# Nanobody Side Chains at the Surface of a DUF2799 Protein

The target is a DUF2799 domain-containing protein from Vibrionales: MKKISYLTVFLLLGCSSVPQTAEEYWFGQGERFGSRGHNIETDALAKMKEKVPFNEAAYLDGYNKGISEYCDPFQAFEKGIRGVRYTGQCDEQKEVVMIKAEWQRGWDAFIGYDFGYK

The starting binder is a nanobody: EVQLVESGGGVVQPGGSLRLSCAASGFMISLHAMYWYRQAAGIERELIASIKVNGGTNYVDSVKGRFTISRDNSENTMYLQMNSLRAEDTGLYYCAKNKHNYLSSGPPNPDDLYWGQGTLVTVSS

Backbone model:
Amino acid sequence: MKKISYLTVFLLLGCSSVPQTAEEYWFGQGERFGSRGHNIETDALAKMKEKVPFNEAAYLDGYNKGISEYCDPFQAFEKGIRGVRYTGQCDEQKEVVMIKAEWQRGWDAFIGYDFGYK
Amino acid sequence: EVQLVESGGGVVQPGGSLRLSCAASGFMISLHAMYWYRQAAGIERELIASIKVNGGTNYVDSVKGRFTISRDNSENTMYLQMNSLRAEDTGLYYCAKNKHNYLSSGPPNPDDLYWGQGTLVTVSS
Repeated sequence: MKKISYLTVFLLLGCSSVPQTAEEYWFGQGERFGSRGHNIETDALAKMKEKVPFNEAAYLDGYNKGISEYCDPFQAFEKGIRGVRYTGQCDEQKEVVMIKAEWQRGWDAFIGYDFGYK
Repeated sequence: EVQLVESGGGVVQPGGSLRLSCAASGFMISLHAMYWYRQAAGIERELIASIKVNGGTNYVDSVKGRFTISRDNSENTMYLQMNSLRAEDTGLYYCAKNKHNYLSSGPPNPDDLYWGQGTLVTVSS
């Protein structure tokens, strides 16, 4: 009861027919990492798994949602011009060709050149 | 560090079965697409089976219906069940993992893979 209430309050998420605390927590963490373009398996994940029983399905669902938001082709130029290097973060997205082109255009502006960079 | 250790290879007669194992360490196998490759003498490594994060599987036509890729996330181990083995299945079998830690659903670039050392399968009459 108290542990469920603790986790539910922390996540501030809606009702579900599965254990809400771990599922909601891991979906939220997946979404947070994905929306920031972080790797799916980071060092922070190991520490978090020690504190909350890992819900792999919820984590993957959240990460999928977050990374698809991160990989918005209409935001790719902004990532490039802010100096975020493209390292393959969006290679699995349907719109990858447009994303990479816009990202490169932003990167060109970041480094002050009109064309390609490494 | 990422390590992949294949085992379960051996000598088997045509029509026989083998189960290969790929013990993984340094990452959670459940969060990554995983692959089996095969290399026959004088040929480049070929992708023969894959399992996606969501559990979806793919096979090259020459093994479809005979080979089954699976994994046990609690053991951090991937398997290849090989049935109805043929002489042309002889070769060195590798498991592989993408070097990138992003979610992946596509076929891998071979230059971007971590490889095991391989386990030898010999199908001989």

The site combines target loops, around Asn39 to Glu41, Phe54 and Thr87 to Glu92, with helical residues including Glu56, Leu60, Tyr63 and Asn64. The binder's CDR1 loop faces Glu41 and Glu56, CDR2 touches Leu60, and CDR3 reaches from Asn39 to Glu92. Numbering is sequential along each chain and follows no antibody scheme.

All structures and outcomes here are computed, and none is confirmed by experiment. Each candidate is made from, and compared with, the working design, meaning the best so far. Replacements are always in the binder.

## The CDR1 and CDR3 contacts

What is your call on Tyr102→Thr + Ser104→Arg: keep, cut, or indifferent?

Result: Cut; predicted binding worsens. In the working design, binder Tyr102 hydrogen-bonds to target Asn39 and Thr87 and rests against Gly88 and Gln89, while binder Ser104 hydrogen-bonds to target Glu92. The candidate cannot be placed reliably. Losing the ring may matter, but the two replacements cannot be judged separately.

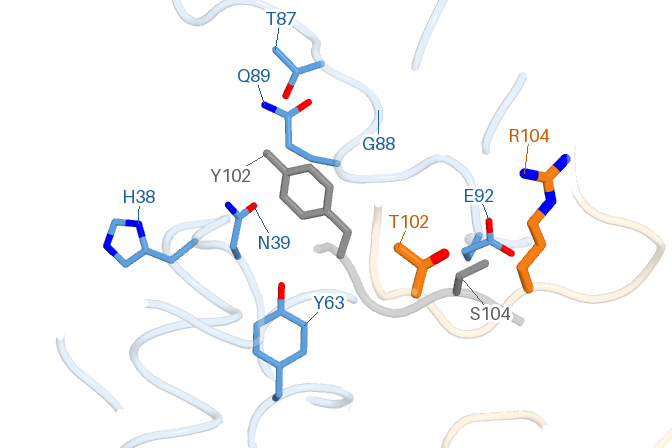
Tyr102→Thr + Ser104→Arg overlaid on the earlier pose, with old side chains gray, new ones orange, and target residues, including Asn39, Thr87 and Glu92, blue. Only one of the repeated predictions is pictured each time, with dashes for its possible hydrogen bonds; only those that persist from model to model count as bonds in the text.

Is the Ser30→Lys candidate expected to bind less or more avidly than the working design?

Result: Less avidly, by prediction. Binder Ser30 hydrogen-bonds to target Glu56. Lysine might seem a natural partner for that carboxylate, yet no dependable pose emerges. The position probably suits a short hydroxyl side chain better than a long, charged one.

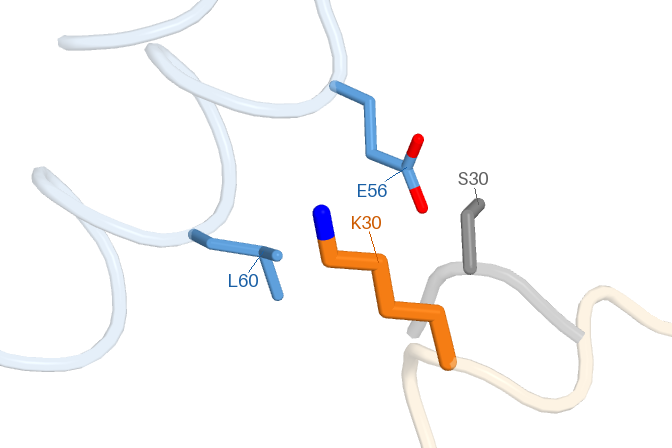
Ser30→Lys beside target Glu56 and Leu60.

What consequence do you predict for target engagement from Met28→Arg + Tyr102→Leu?

Result: Probably weaker engagement. Binder Met28 lies against target Glu41, Leu45, Lys49 and Phe54. Arginine brings charge to that partly nonpolar patch, while leucine removes the ring and hydroxyl at binder position 102. Either could hurt, and the modelled complex is too uncertain to say which.

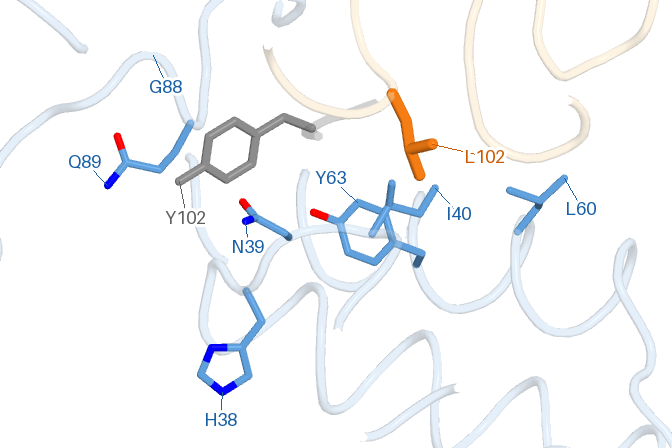
Tyr102→Leu overlaid on the earlier pose, near target Asn39, Gly88 and Gln89.

How does Tyr102→Leu + Leu103→Trp change binding?

Result: It erodes predicted binding. Binder Leu103 nestles against target Ile40, Tyr63 and Asn64, where tryptophan may be too bulky. However, this candidate also lacks the neighbouring aromatic ring, and it has no trustworthy pose to help separate those explanations.

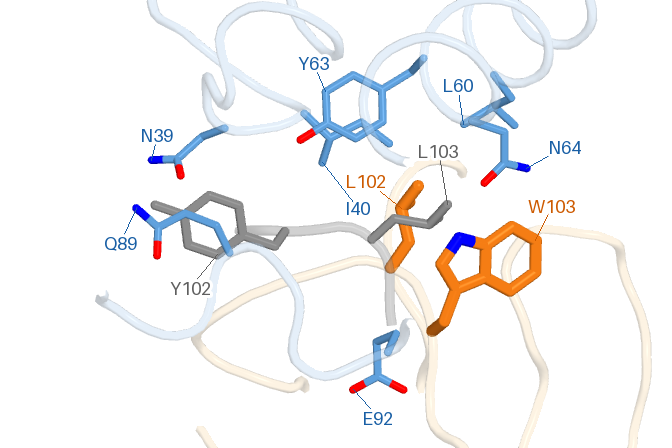
Tyr102→Leu + Leu103→Trp overlaid on the earlier pose, with target Asn39, Ile40, Tyr63 and Asn64.

Where does Asn101→Val + Ser104→Arg stand relative to the working design?

Result: Behind it in predicted binding. Binder Asn101 touches target Asn39 and forms a backbone-to-backbone hydrogen bond with target Ile40. Branched valine might disturb that pairing, or arginine might fit poorly beside target Glu92. With the candidate's placement unresolved, both remain inferences.

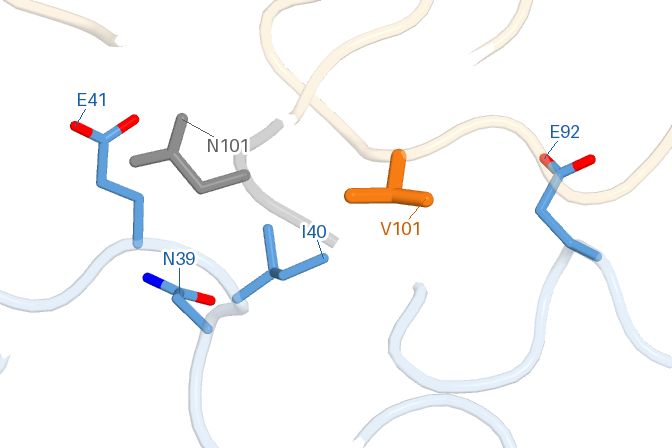
Asn101→Val overlaid on the earlier pose, beside target Asn39, Ile40 and Glu41.

Keep, cut, or indifferent: what do you say to Leu31→Lys + Ser104→Pro?

Result: Cut; modelled binding worsens. Binder Leu31 sits against target Glu41 and Leu60, so lysine would put a charge beside a hydrophobic residue. Proline removes the hydroxyl facing target Glu92 and restricts the CDR3 backbone. No convincing pose emerges, and neither replacement can be blamed alone.

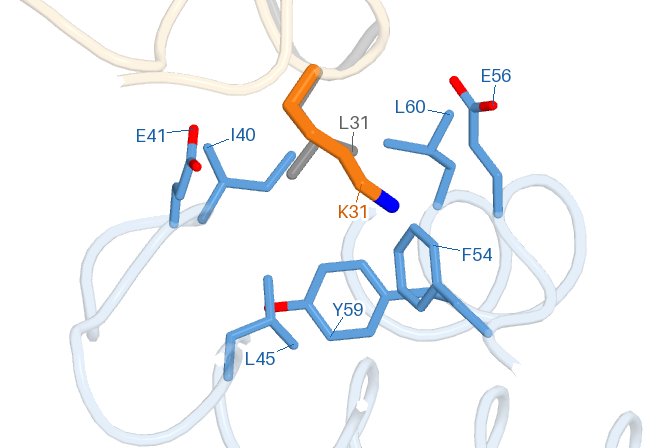
Leu31→Lys overlaid on the earlier pose, among target Glu41, Phe54, Glu56 and Leu60.

Would you expect Leu103→Tyr + Gly106→Asn to bind less or more avidly?

Result: About equally avidly, as computed. Binder Tyr103 retains the contact with target Asn64 but trades Ile40 and Tyr63 for Glu92. Binder Asn106, like the glycine before it, only grazes the target. The exchanged contacts may roughly balance, and the starting sequence remains the working design.

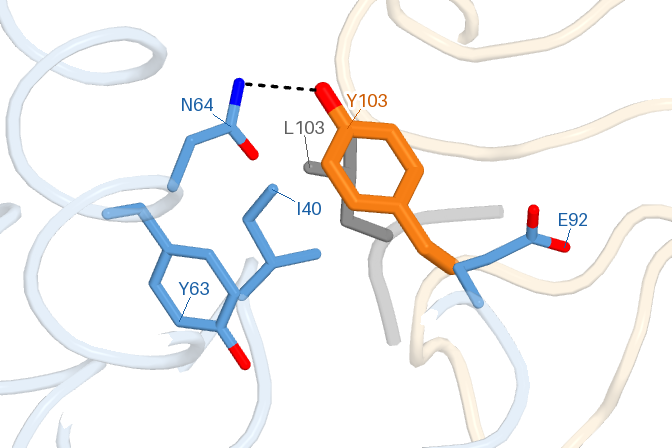
Leu103→Tyr with target Ile40, Tyr63, Asn64 and Glu92.

What do you predict Ser30→Thr + Tyr102→Phe does to target engagement?

Result: Probably stronger engagement, and both replacements enter the working design. Binder Thr30 preserves the hydrogen bond to target Glu56. Binder Phe102 gives up tyrosine's hydrogen bonds but lies against target His38, Asn39, Gly88 and Gln89, suggesting that the ring matters more than its hydroxyl.

Elsewhere, binder Lys52 gains a salt bridge to target Glu92, and binder Leu31 and Val53 pick up target Glu56 and Ile40, respectively. The whole interface may settle more snugly, though the credit belongs to the pair.

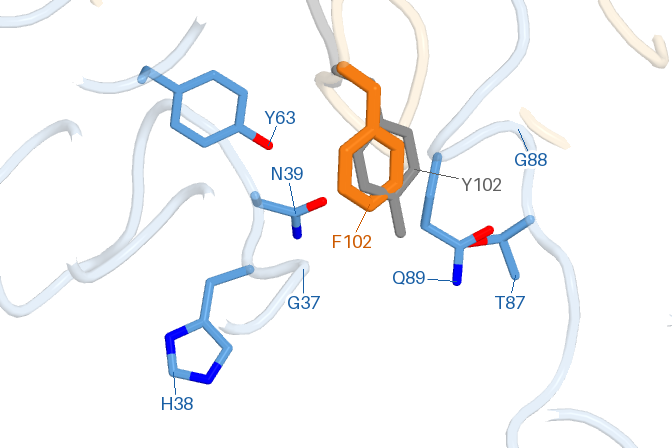
Tyr102→Phe among target His38, Asn39, Thr87, Gly88 and Gln89.

Briefly, how does Met28→Leu change binding to the target?

Result: It sharply erodes predicted binding. Binder Met28 now touches target Glu41, Lys49 and Phe54, and its backbone hydrogen-bonds to Glu41. With leucine, the complex has no reliable arrangement. Both side chains are hydrophobic, so that property alone appears insufficient here; leucine's particular shape may fit poorly.

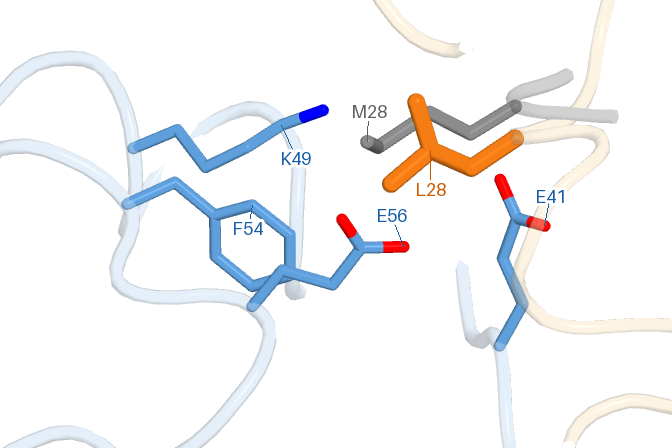
Met28→Leu near target Glu41, Lys49 and Phe54.

## Around target Asp91 and Glu92

Where would you place Lys52→Asp + Ser105→Leu against the working design?

Result: Far behind in modelled binding. Binder Lys52 forms a salt bridge with target Glu92, and binder Ser105 hydrogen-bonds to that same residue through backbone and side chain. Aspartate could repel the carboxylate, while leucine puts nonpolar bulk where a hydroxyl was. Either may explain why no credible pose is found.

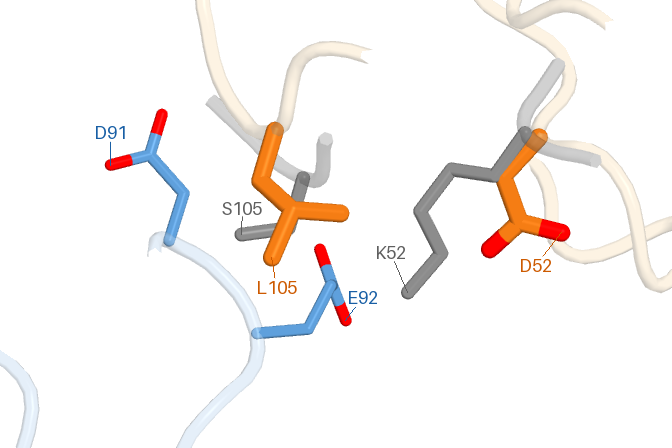
Lys52→Asp + Ser105→Leu overlaid on the earlier pose, beside target Asp91 and Glu92.

What is your verdict on Ser105→Arg: keep, cut, or indifferent?

Result: Cut; predicted binding worsens greatly. Arginine offers a positive charge near target Asp91 and Glu92 in place of serine's hydroxyl, yet the binder can no longer be positioned with confidence. Size may matter more than complementary charge at this point in CDR3.

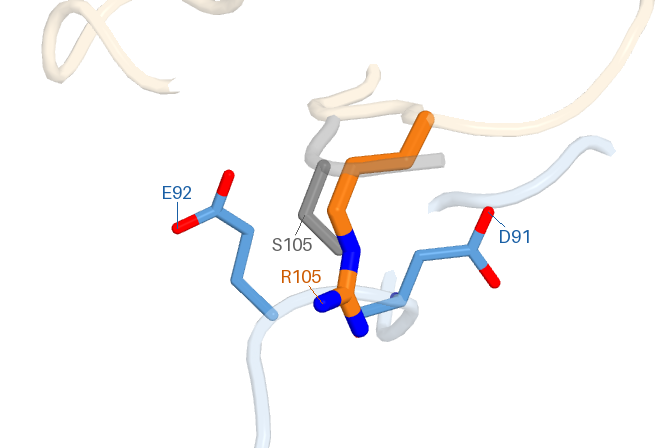
Ser105→Arg near target Asp91 and Glu92.

Should the Ser105→Gly candidate bind less or more avidly than the working design?

Result: More avidly, by prediction, so Gly105 is carried forward. Glycine loses serine's hydrogen bonds to target Glu92 and merely brushes it, so the contacts do not explain the gain. Perhaps a smaller residue lets the loop sit more comfortably.

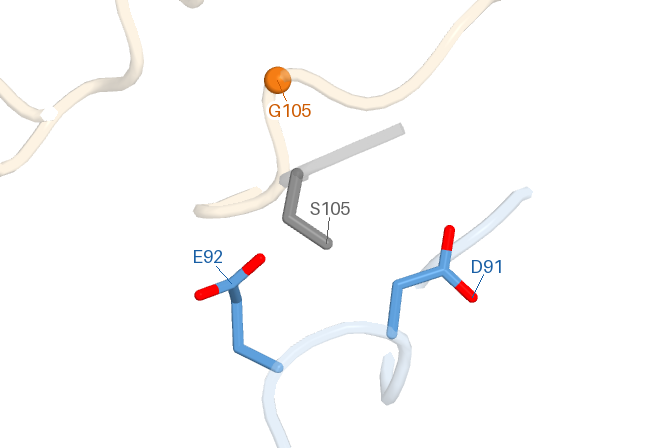
Ser105→Gly with target Asp91 and Glu92.

What follows for target engagement from Thr30→Ser + Ser104→Gly?

Result: Probably much weaker engagement. Binder Ser30 still hydrogen-bonds to target Glu56. Binder Ser104, which now leans on target Asp91, gives way to a glycine that scarcely reaches the target. Three other binder residues lose a target partner: Leu31 loses Glu56, Lys52 its salt bridge to Glu92, and Val53 loses Ile40.

These are the contacts that appear when Thr30 and Phe102 arrive together. Threonine may help support them, although no candidate tests it alone.

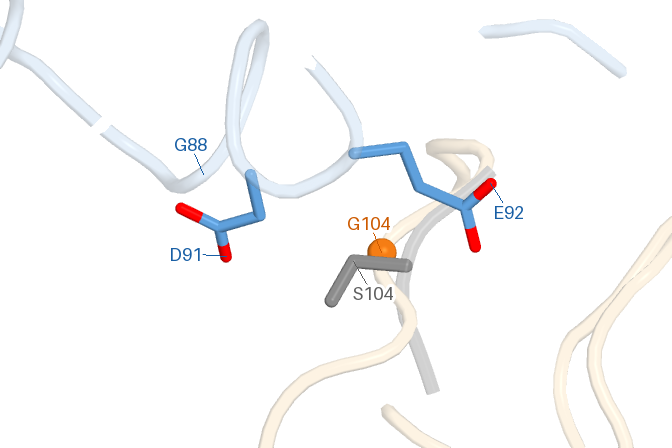
Ser104→Gly near target Gly88, Asp91 and Glu92.

## Across the target loops, from Glu41 to Glu92

How, in short, does Phe102→Val change binding?

Result: It severely erodes computed binding. Binder Phe102 spreads across target Asn39, Thr87, Gly88 and Gln89, whereas the valine candidate finds no dependable placement. This single replacement supports the inference that the surface needs a broad aromatic ring, consistent with the earlier threonine and leucine candidates.

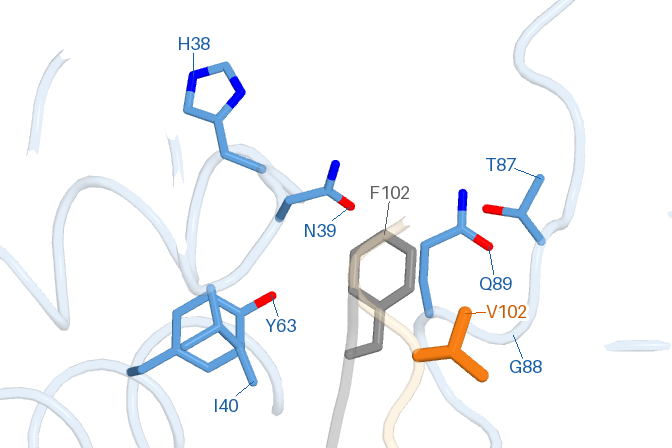
Phe102→Val overlaid on the earlier pose, with target Asn39, Thr87, Gly88 and Gln89.

Where does Met28→Thr stand relative to the working design?

Result: Ahead in predicted binding, and Thr28 is retained. It gives up methionine's packing against target Glu41, Lys49 and Phe54, keeps the backbone hydrogen bond to Glu41, and adds one from its side chain. A short hydroxyl donor apparently suits this carboxylate better than methionine or leucine does.

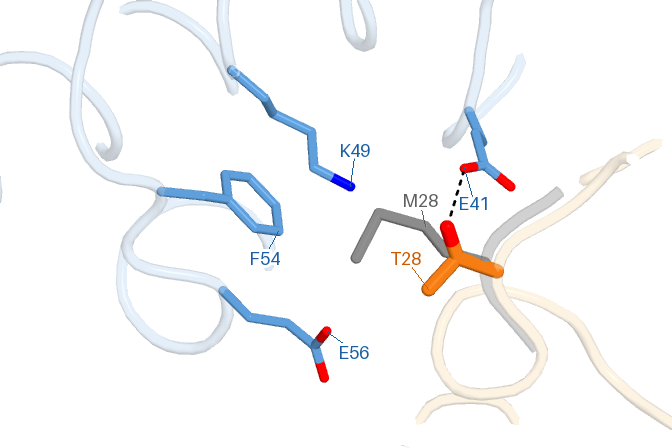
Met28→Thr beside target Glu41, Lys49 and Phe54.

What call would you make on Ser104→Gly + Gly105→Ala: keep, cut, or indifferent?

Result: Keep; predicted binding improves, and both join the working design. Binder Ser104's contact with target Asp91 disappears, and the new residues only skim target Glu92. Binder Asn101, however, gains a hydrogen bond to the backbone of target Ile40, suggesting a favorable adjustment of the loop. Gly104 also occurs in a much poorer candidate, so its effect may depend on context, or that loss may stem from Thr30→Ser.

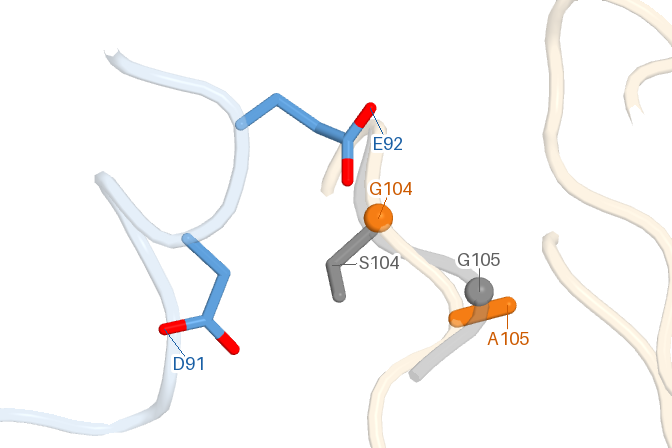
Ser104→Gly + Gly105→Ala beside target Asp91 and Glu92.

## The whole interface

The best design carries Thr28, Thr30, Phe102, Gly104 and Ala105. Its interface is confidently modelled, and its predicted binding is far better than that of the start.

Its sequence is: EVQLVESGGGVVQPGGSLRLSCAASGFTITLHAMYWYRQAAGIERELIASIKVNGGTNYVDSVKGRFTISRDNSENTMYLQMNSLRAEDTGLYYCAKNKHNFLGAGPPNPDDLYWGQGTLVTVSS

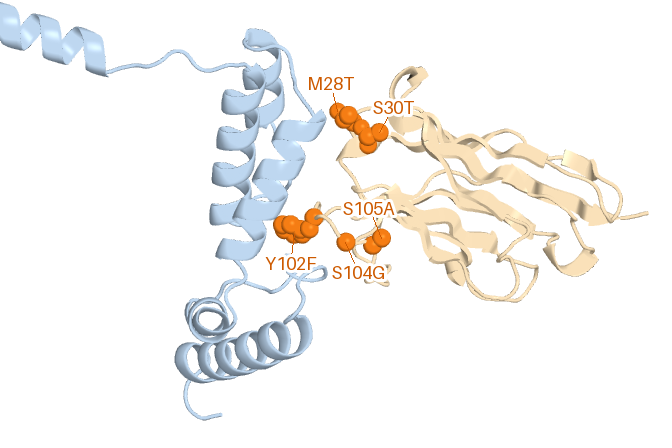
The final complex, with the target pale blue, the binder pale orange, and side chains that differ from the start as orange spheres.

What does this target want from a binder? In CDR1, the predictions favor short hydrogen-bond donors facing acidic residues: binder Thr28, alongside His32, at target Glu41, and binder Thr30 at target Glu56. Hydrophobic binder Leu31 and Val53 cover target Ile40 and Leu60, while binder Lys52 supplies a positive charge for target Glu92.

In CDR3, they favor binder Asn101 bonding to the target backbone at Ile40 and Glu41, an aromatic ring at binder position 102 against target Thr87 to Gln89, and binder Leu103 against target Ile40, Tyr63 and Asn64. Binder positions 104 and 105 do best with very small residues, even at the cost of direct contacts.

The predictions argue against leucine at binder position 28, lysine at 30, a nonaromatic residue at 102 and bulk at 105. Less certainly, since the evidence comes from a paired replacement, they disfavor reversing the charge at 52. Although the site is rich in acidic residues, every candidate that adds a lysine or arginine is predicted to bind worse, so fit appears to come before added charge.